A phenylalanine on the N-terminal helix of Cmr5, a CRISPR type III-B/RAMP module-associated protein, is surrounded by side chains from all three helices of this 76-residue minibinder. The structures and binding effects described here all come from computation, with nothing measured at the bench.

Target sequence: MSIWKELYDIFDKERSRWQQSSASKQAIAFELKANLGFLADALSSGLSQSAIASGLECSIFEAKLKEGAALTALNRRKVTLTFIGEFSEFAKYVGKENDALVENAYSKIKSLQKLVAAEPNKSHDLRIKSLFRFLVFLVAHLEEQPLSRTSAKKAEG

Starting binder: MEKILKKFEPFIKNPFGFDPIFRRAKKRVEKNPNFSEEEKKEIREFLKLAKKLYYEIRRKDFSYLLNALEKLSDNN

Predicted starting complex, target first:
């Protein structure tokens, strides 16, 4: 009984240390997940590419950059071959850490927004779907989720 | 053990904080002389269950997105 209170206190102390160093990273992670959820819904509903581009948000990331905060690494975990599994399109990210992936995600969002604005009559569908795939990959890596059902079964045990 | 897991839910349901907090807490438990080896064994079993529950929750949150990812990647 008392060991569980002691364990909880250890966890709580480490949570406080993590929160002190991670508040900006949590805000960026929230924005990334909101963008991912928006894209999933937009693709399902058939929203126009203009509505998709304007609906993606970079405001939190940009504000943290203006503050000069080192915000991009949630942890230093590197992408591995085991993590990407059958999704060979992500092989080029093996060895990359979360901070590089987050910067890449926002670069892709900004590029999409600029291209849709510059060439509104051209289809950007492949770029939008590529962004969706990258965001699923990134958020799964940030949350240490497997990318496939087969990997999920093995992780469960 | 389910009552104990419920008390730890705020940590288990933290998608970005769980792993770094868990790793550091586990290290502190292993190095803590105030826990007997029997107590450490019991905590280790709890930590295995907490980690399993964390991944189950994350997996449910992403299942439809992972299906969509598989479809889109297969269409390359």

That residue, target F11, forms one patch with W4, L7, Y8 and W18. The binder's long third helix also reaches a second target patch around L36, F87, F132 and V136. Each step modifies the best design so far.

## Step 1: R28E

R28E is predicted to leave binding about the same and is not kept. On binder helix 2, arginine forms a salt bridge with target E14 but lies near the positive R17. Glutamate still touches target I10 and now faces a like charge in E14, so the bridge appears dispensable.

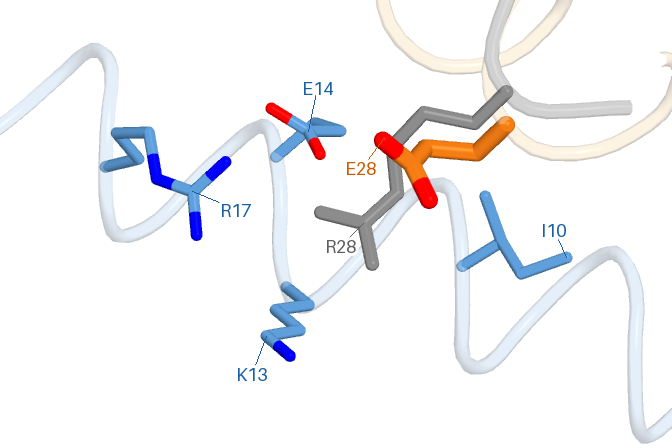
R28E beside target I10, E14 and R17, with the old side chain gray, the new one orange and target residues blue. Here and below, any dashes link polar atoms that lie close in one sampled model; the text goes by what most predictions agree on, which may be fewer bonds.

## Step 2: R28H

R28H also makes no appreciable predicted difference, and arginine stays. Histidine gives up target E14 but rests against I10, the contact shared by all three side chains tried here.

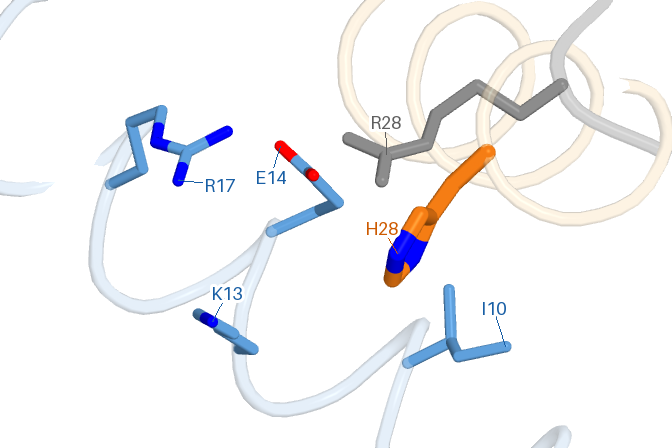
R28H with target I10, K13, E14 and R17.

## Step 3: F8I and L69F

Together, F8I and L69F are expected to hurt. Binder F8 on helix 1 originally meets target L7, Y8 and F11, while L69 on helix 3 meets target F87, R133 and V136. The variant cannot be placed reliably, so contacts cannot say which replacement is responsible.

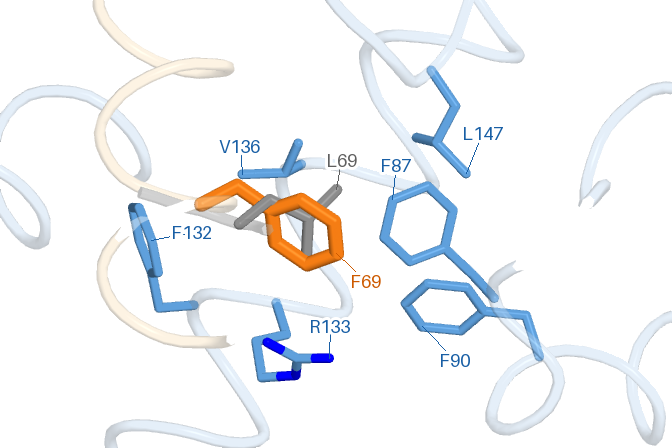
L69F among target F87, F132, R133 and V136.

## Step 4: F11L

F11L, on binder helix 1, is predicted to weaken binding. The ring spans target Y8, F11, D12 and R15, whereas leucine misses D12. Although binder F22 now reaches target F11, the broad aromatic face probably covers this stretch better.

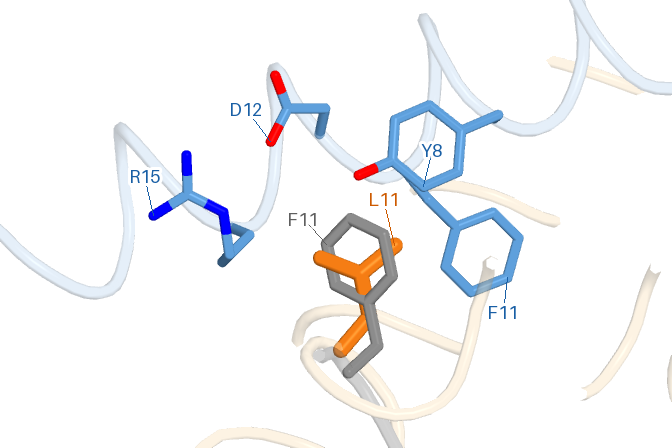
Binder F11L against target Y8, F11, D12 and R15.

## Step 5: F46L

F46L is predicted to be harmless but is not adopted. This helix 3 position keeps target W4 and loses L7, while binder F22 gains target F11. A smaller hydrophobic side chain seems sufficient here.

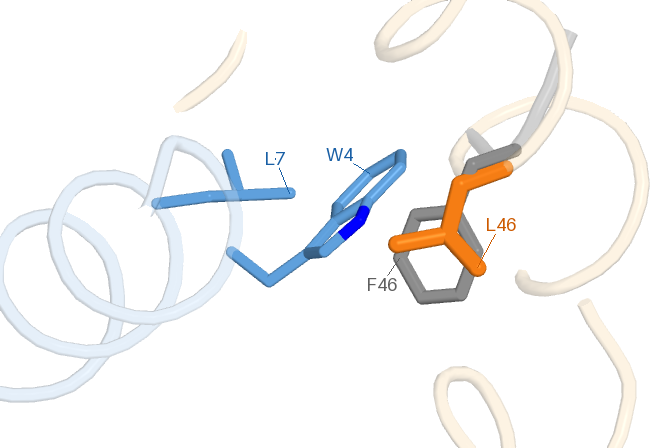
F46L near target W4 and L7, with the old binder overlaid on the new pose.

## Step 6: S73W

Predicted binding holds steady with S73W, so serine remains. Near the end of helix 3, tryptophan trades target F87 for R133. The salt bridge from binder R58 to target E143 disappears, as does binder A68's contact with target F132, and the extra bulk brings no net benefit.

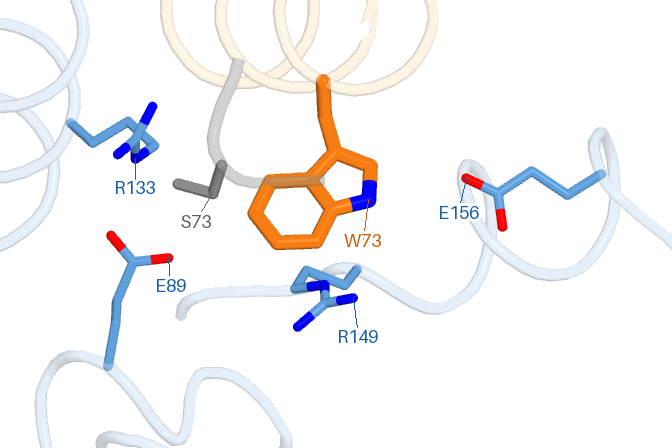
S73W with target E89, R133, R149 and E156, the old binder superimposed on the new pose.

## Step 7: Y54H and N67D

The helix 3 pair Y54H and N67D is expected to be neutral and is left behind. Histidine loses tyrosine's hydrogen bond to the target E143 backbone, which binder R58 picks up. Aspartate turns a hydrogen bond with target R149 into a salt bridge. These changes may cancel, or each may matter little.

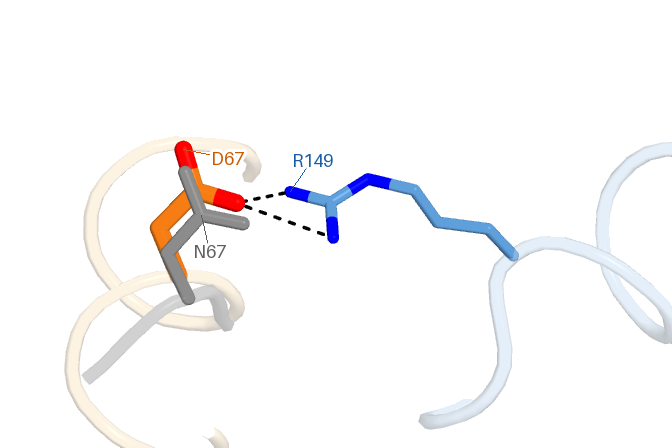
N67D beside target R149.

## Step 8: R24Y and L66W

With R24Y and L66W, the design is predicted to bind worse. Beforehand, R24 on binder helix 2 lies against target E14, and L66 on helix 3 against target L147. No trustworthy arrangement emerges for the variant, leaving the cause open.

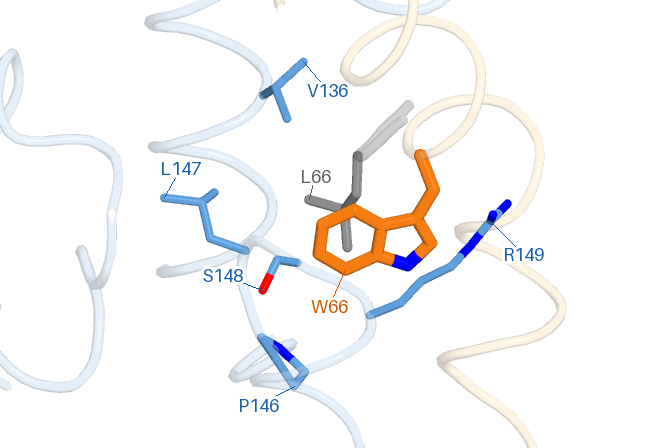
L66W near target V136, P146, L147 and R149.

## Step 9: L65Y and L69M

L65Y with L69M is predicted to strengthen binding greatly, and this becomes the best design so far. On helix 3, L65 touched target L36 and F132; tyrosine extends across target K33, L36, G37 and A40. Methionine retains target F87, R133 and V136, and binder D61 gains a salt bridge with target K33.

Small glycine and alanine residues leave room for a ring to lie against a helix, which may explain the gain. Flexible methionine could also fit its site better, and neither replacement is tested alone.

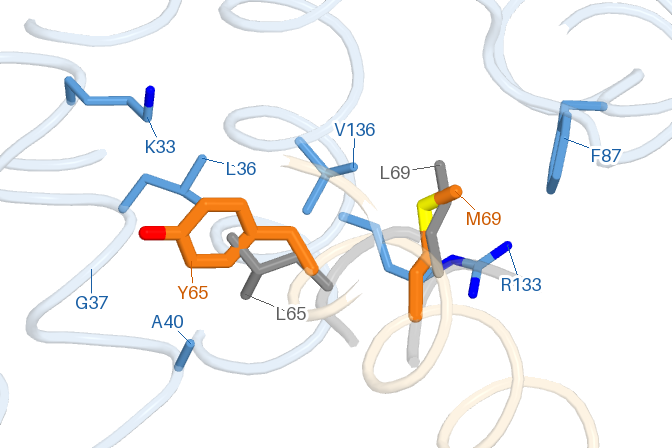
L65Y and L69M with target K33, L36, G37, A40, F87, R133 and V136.

## Step 10: A25L

A25L is expected to hurt badly. Alanine on helix 2 sits directly against target F11, and leucine adds target I10. Other contacts appear too, but binder D61 and Y65 both lose target K33. The larger side chain plausibly acts as a wedge, shifting the binder at a closely fitted spot.

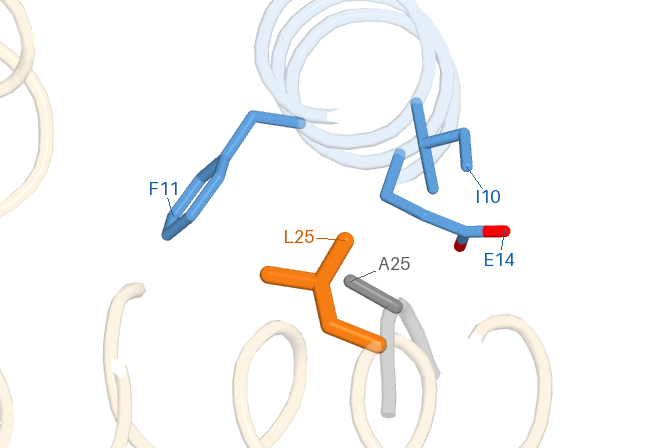
A25L against target I10, F11 and E14.

## Step 11: F35S and L47K

Combining F35S and L47K is predicted to be harmful. Binder loop residue F35 covered target I3, E6 and I10, and L47 on helix 3 touched target F11. Neither polar replacement holds a steady contact. Lost hydrophobic packing is a likely cause, though the blame cannot be divided.

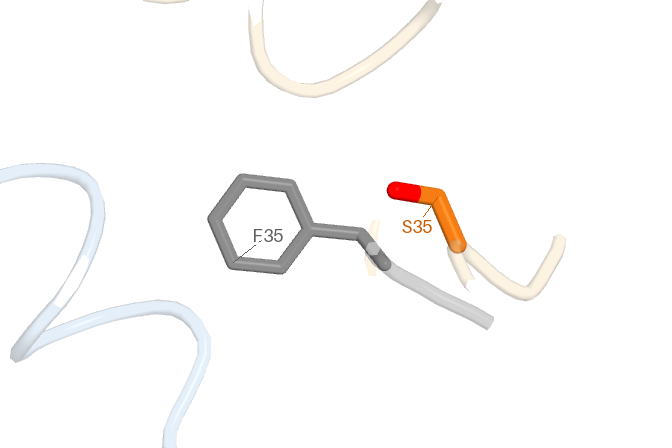
F35S with the old binder overlaid on the new pose and no target residue close enough to draw.

## Step 12: F11A and M69L

F11A plus M69L is predicted to bind worse. Alanine keeps only target F11, giving up Y8, D12 and R15, while leucine preserves methionine's partners and adds target F90. Losing the ring fits the result of step 4, but the reversion at binder position 69 may contribute.

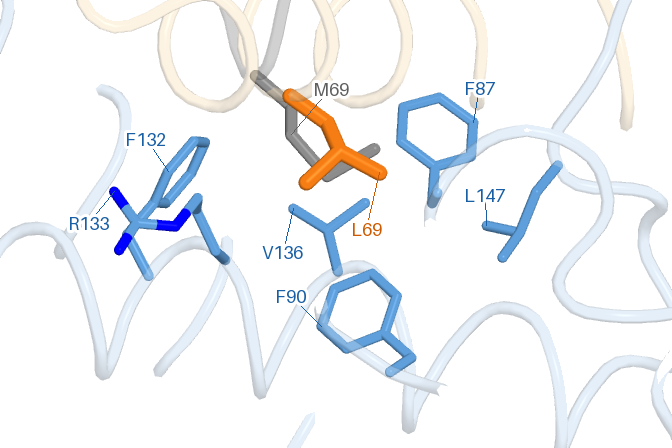
M69L among target F87, F90, R133 and V136.

## Step 13: M1W

M1W is predicted to weaken binding. The binder's N-terminal methionine leans on target W4, whereas tryptophan finds no stable partner, and binder E42 loses target I3. A flexible chain may settle at this edge more easily than a rigid ring.

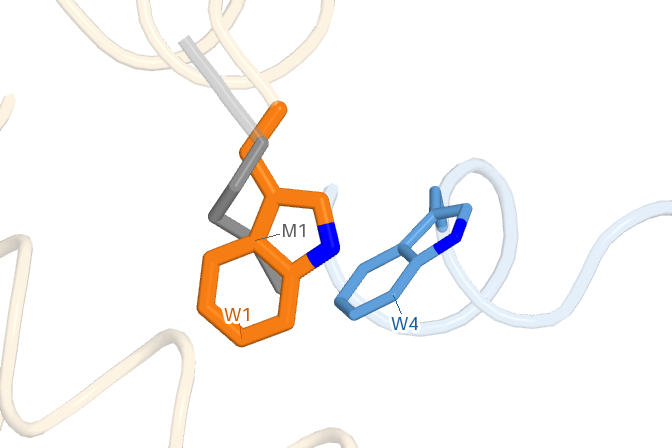
M1W beside target W4.

## Step 14: N14D and A68L

N14D and A68L together are expected to help, and both carry forward. Binder loop residue N14 only grazed target W18, and aspartate has no lasting contact. On helix 3, leucine keeps target F132 and reaches A40, while binder Y64 gains a hydrogen bond to target S44. Filling space beside F132 is a plausible explanation, although that replacement is not isolated.

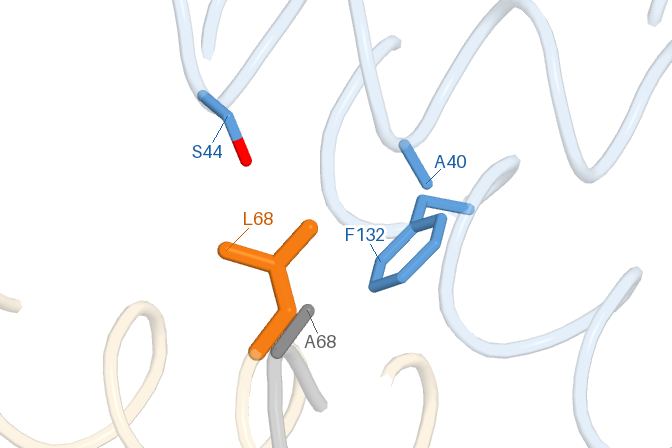
A68L with target A40, S44 and F132.

## Step 15: F62L

F62L is predicted to bind better and joins the best design so far. This helix 3 position keeps target A140 and Q145, exchanging V136 and V139 for L147. Binder P15 and F16 gain target F30, while binder Y64 loses its hydrogen bonds to target D41 and S44. The smaller side chain may let the binder settle more favorably.

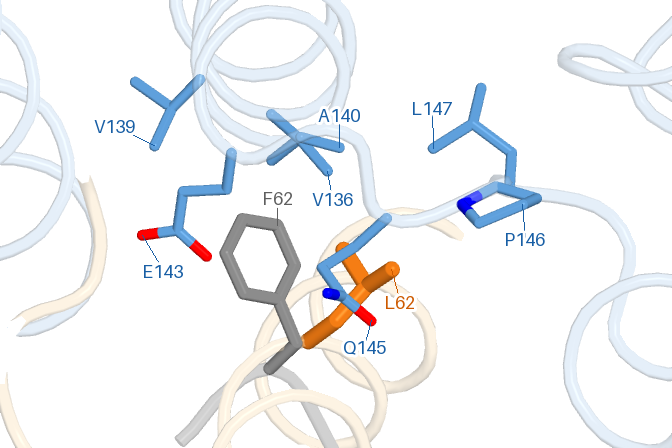
F62L among target V136, V139, A140, Q145 and L147.

## Step 16: I21S and Y64I

I21S with Y64I is predicted to be very harmful. On helix 2, I21 nestled among target F11, E14, R15 and W18; serine reaches only F11. Binder Y64 merely brushed target A40, D41 and S44, and isoleucine makes no consistent contact. That points toward position 21 without proving it.

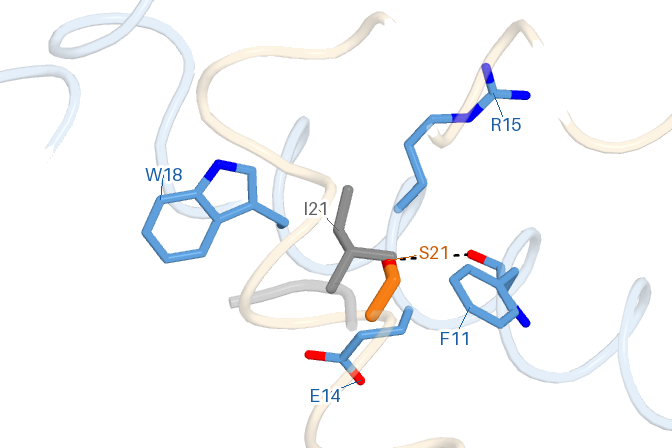
I21S against target F11, E14, R15 and W18.

## Step 17: K7M

No real change in binding is predicted for K7M, so lysine stays. On helix 1, lysine skims target Y8, while methionine lies against both W4 and Y8. The contacts do not explain why this extra packing brings no gain.

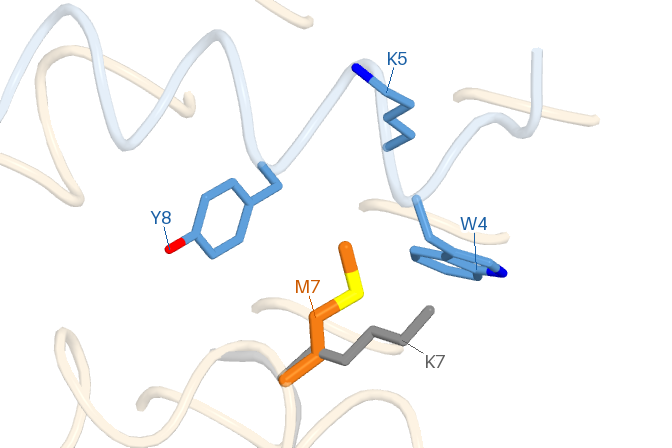
K7M near target W4, K5 and Y8.

## Step 18: L62E

L62E is predicted to weaken binding sharply. Leucine's packing against target A140, Q145 and L147 disappears, and glutamate ends up near the negative target E156. Binder P15 and F16 also lose target F30. Lost hydrophobic contact and charge repulsion probably both contribute.

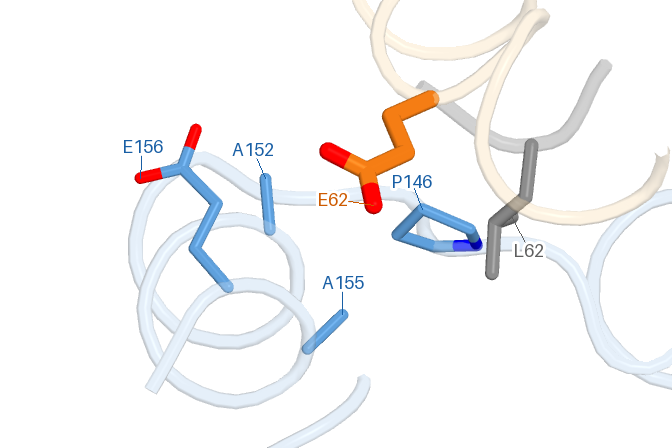
L62E with target P146, A152, A155 and E156, the old binder superimposed on the new pose.

## Step 19: P20F and Y55N

P20F with Y55N is predicted to be harmless, and neither is kept. On helix 2, phenylalanine meets target W18 as proline did, but binder I21 loses that contact. On helix 3, asparagine scarcely reaches target Q145, which tyrosine rested against. The new ring may simply redistribute packing around W18.

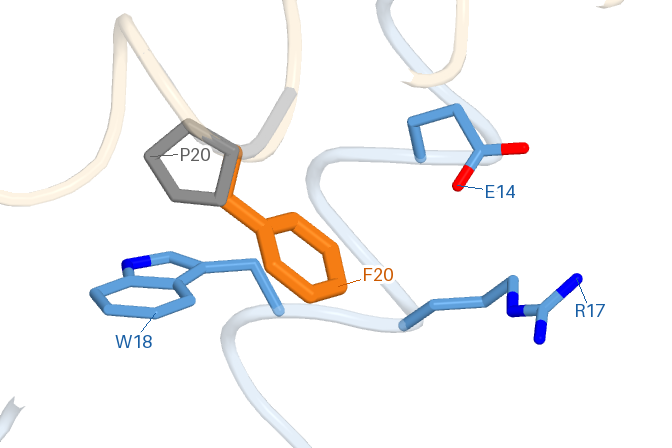
P20F beside target E14, R17 and W18.

## What this target wants

The best design overall carries N14D, F62L, L65Y, A68L and L69M, and is predicted to bind far better than the start, with a confidently modelled interface.

Final binder: MEKILKKFEPFIKDPFGFDPIFRRAKKRVEKNPNFSEEEKKEIREFLKLAKKLYYEIRRKDLSYYLNLMEKLSDNN

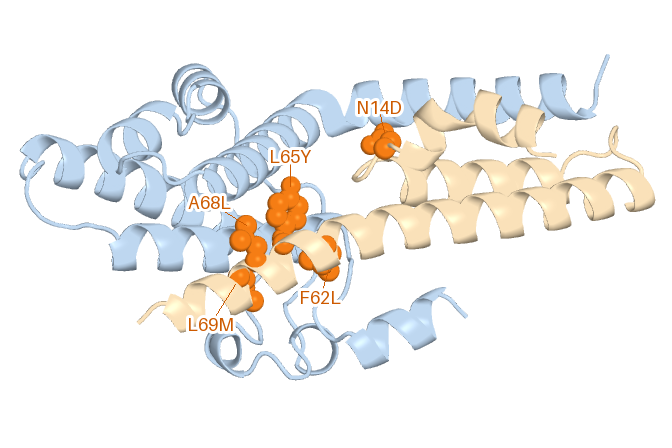
The final complex, with the target pale blue, the binder pale orange and side chains that differ from the start as orange spheres.

The predictions favor well-fitted hydrophobic side chains on both patches. Around target F11, that means an aromatic ring at binder position 11 and a small residue at 25, with methionine at 1 beside target W4. Paired replacements also suggest keeping binder F8, I21, F35 and L47. At the second patch, the binder does best with leucine at 62 and, on evidence from pairs, tyrosine at 65, leucine at 68 and methionine at 69.

They argue against bulk at binder position 25, negative charge at 62 and polar replacements of the hydrophobic residues facing the target's N-terminal helix. Changing salt bridges at binder positions 28 and 67, or enlarging position 73, offers no predicted advantage in the variants tried.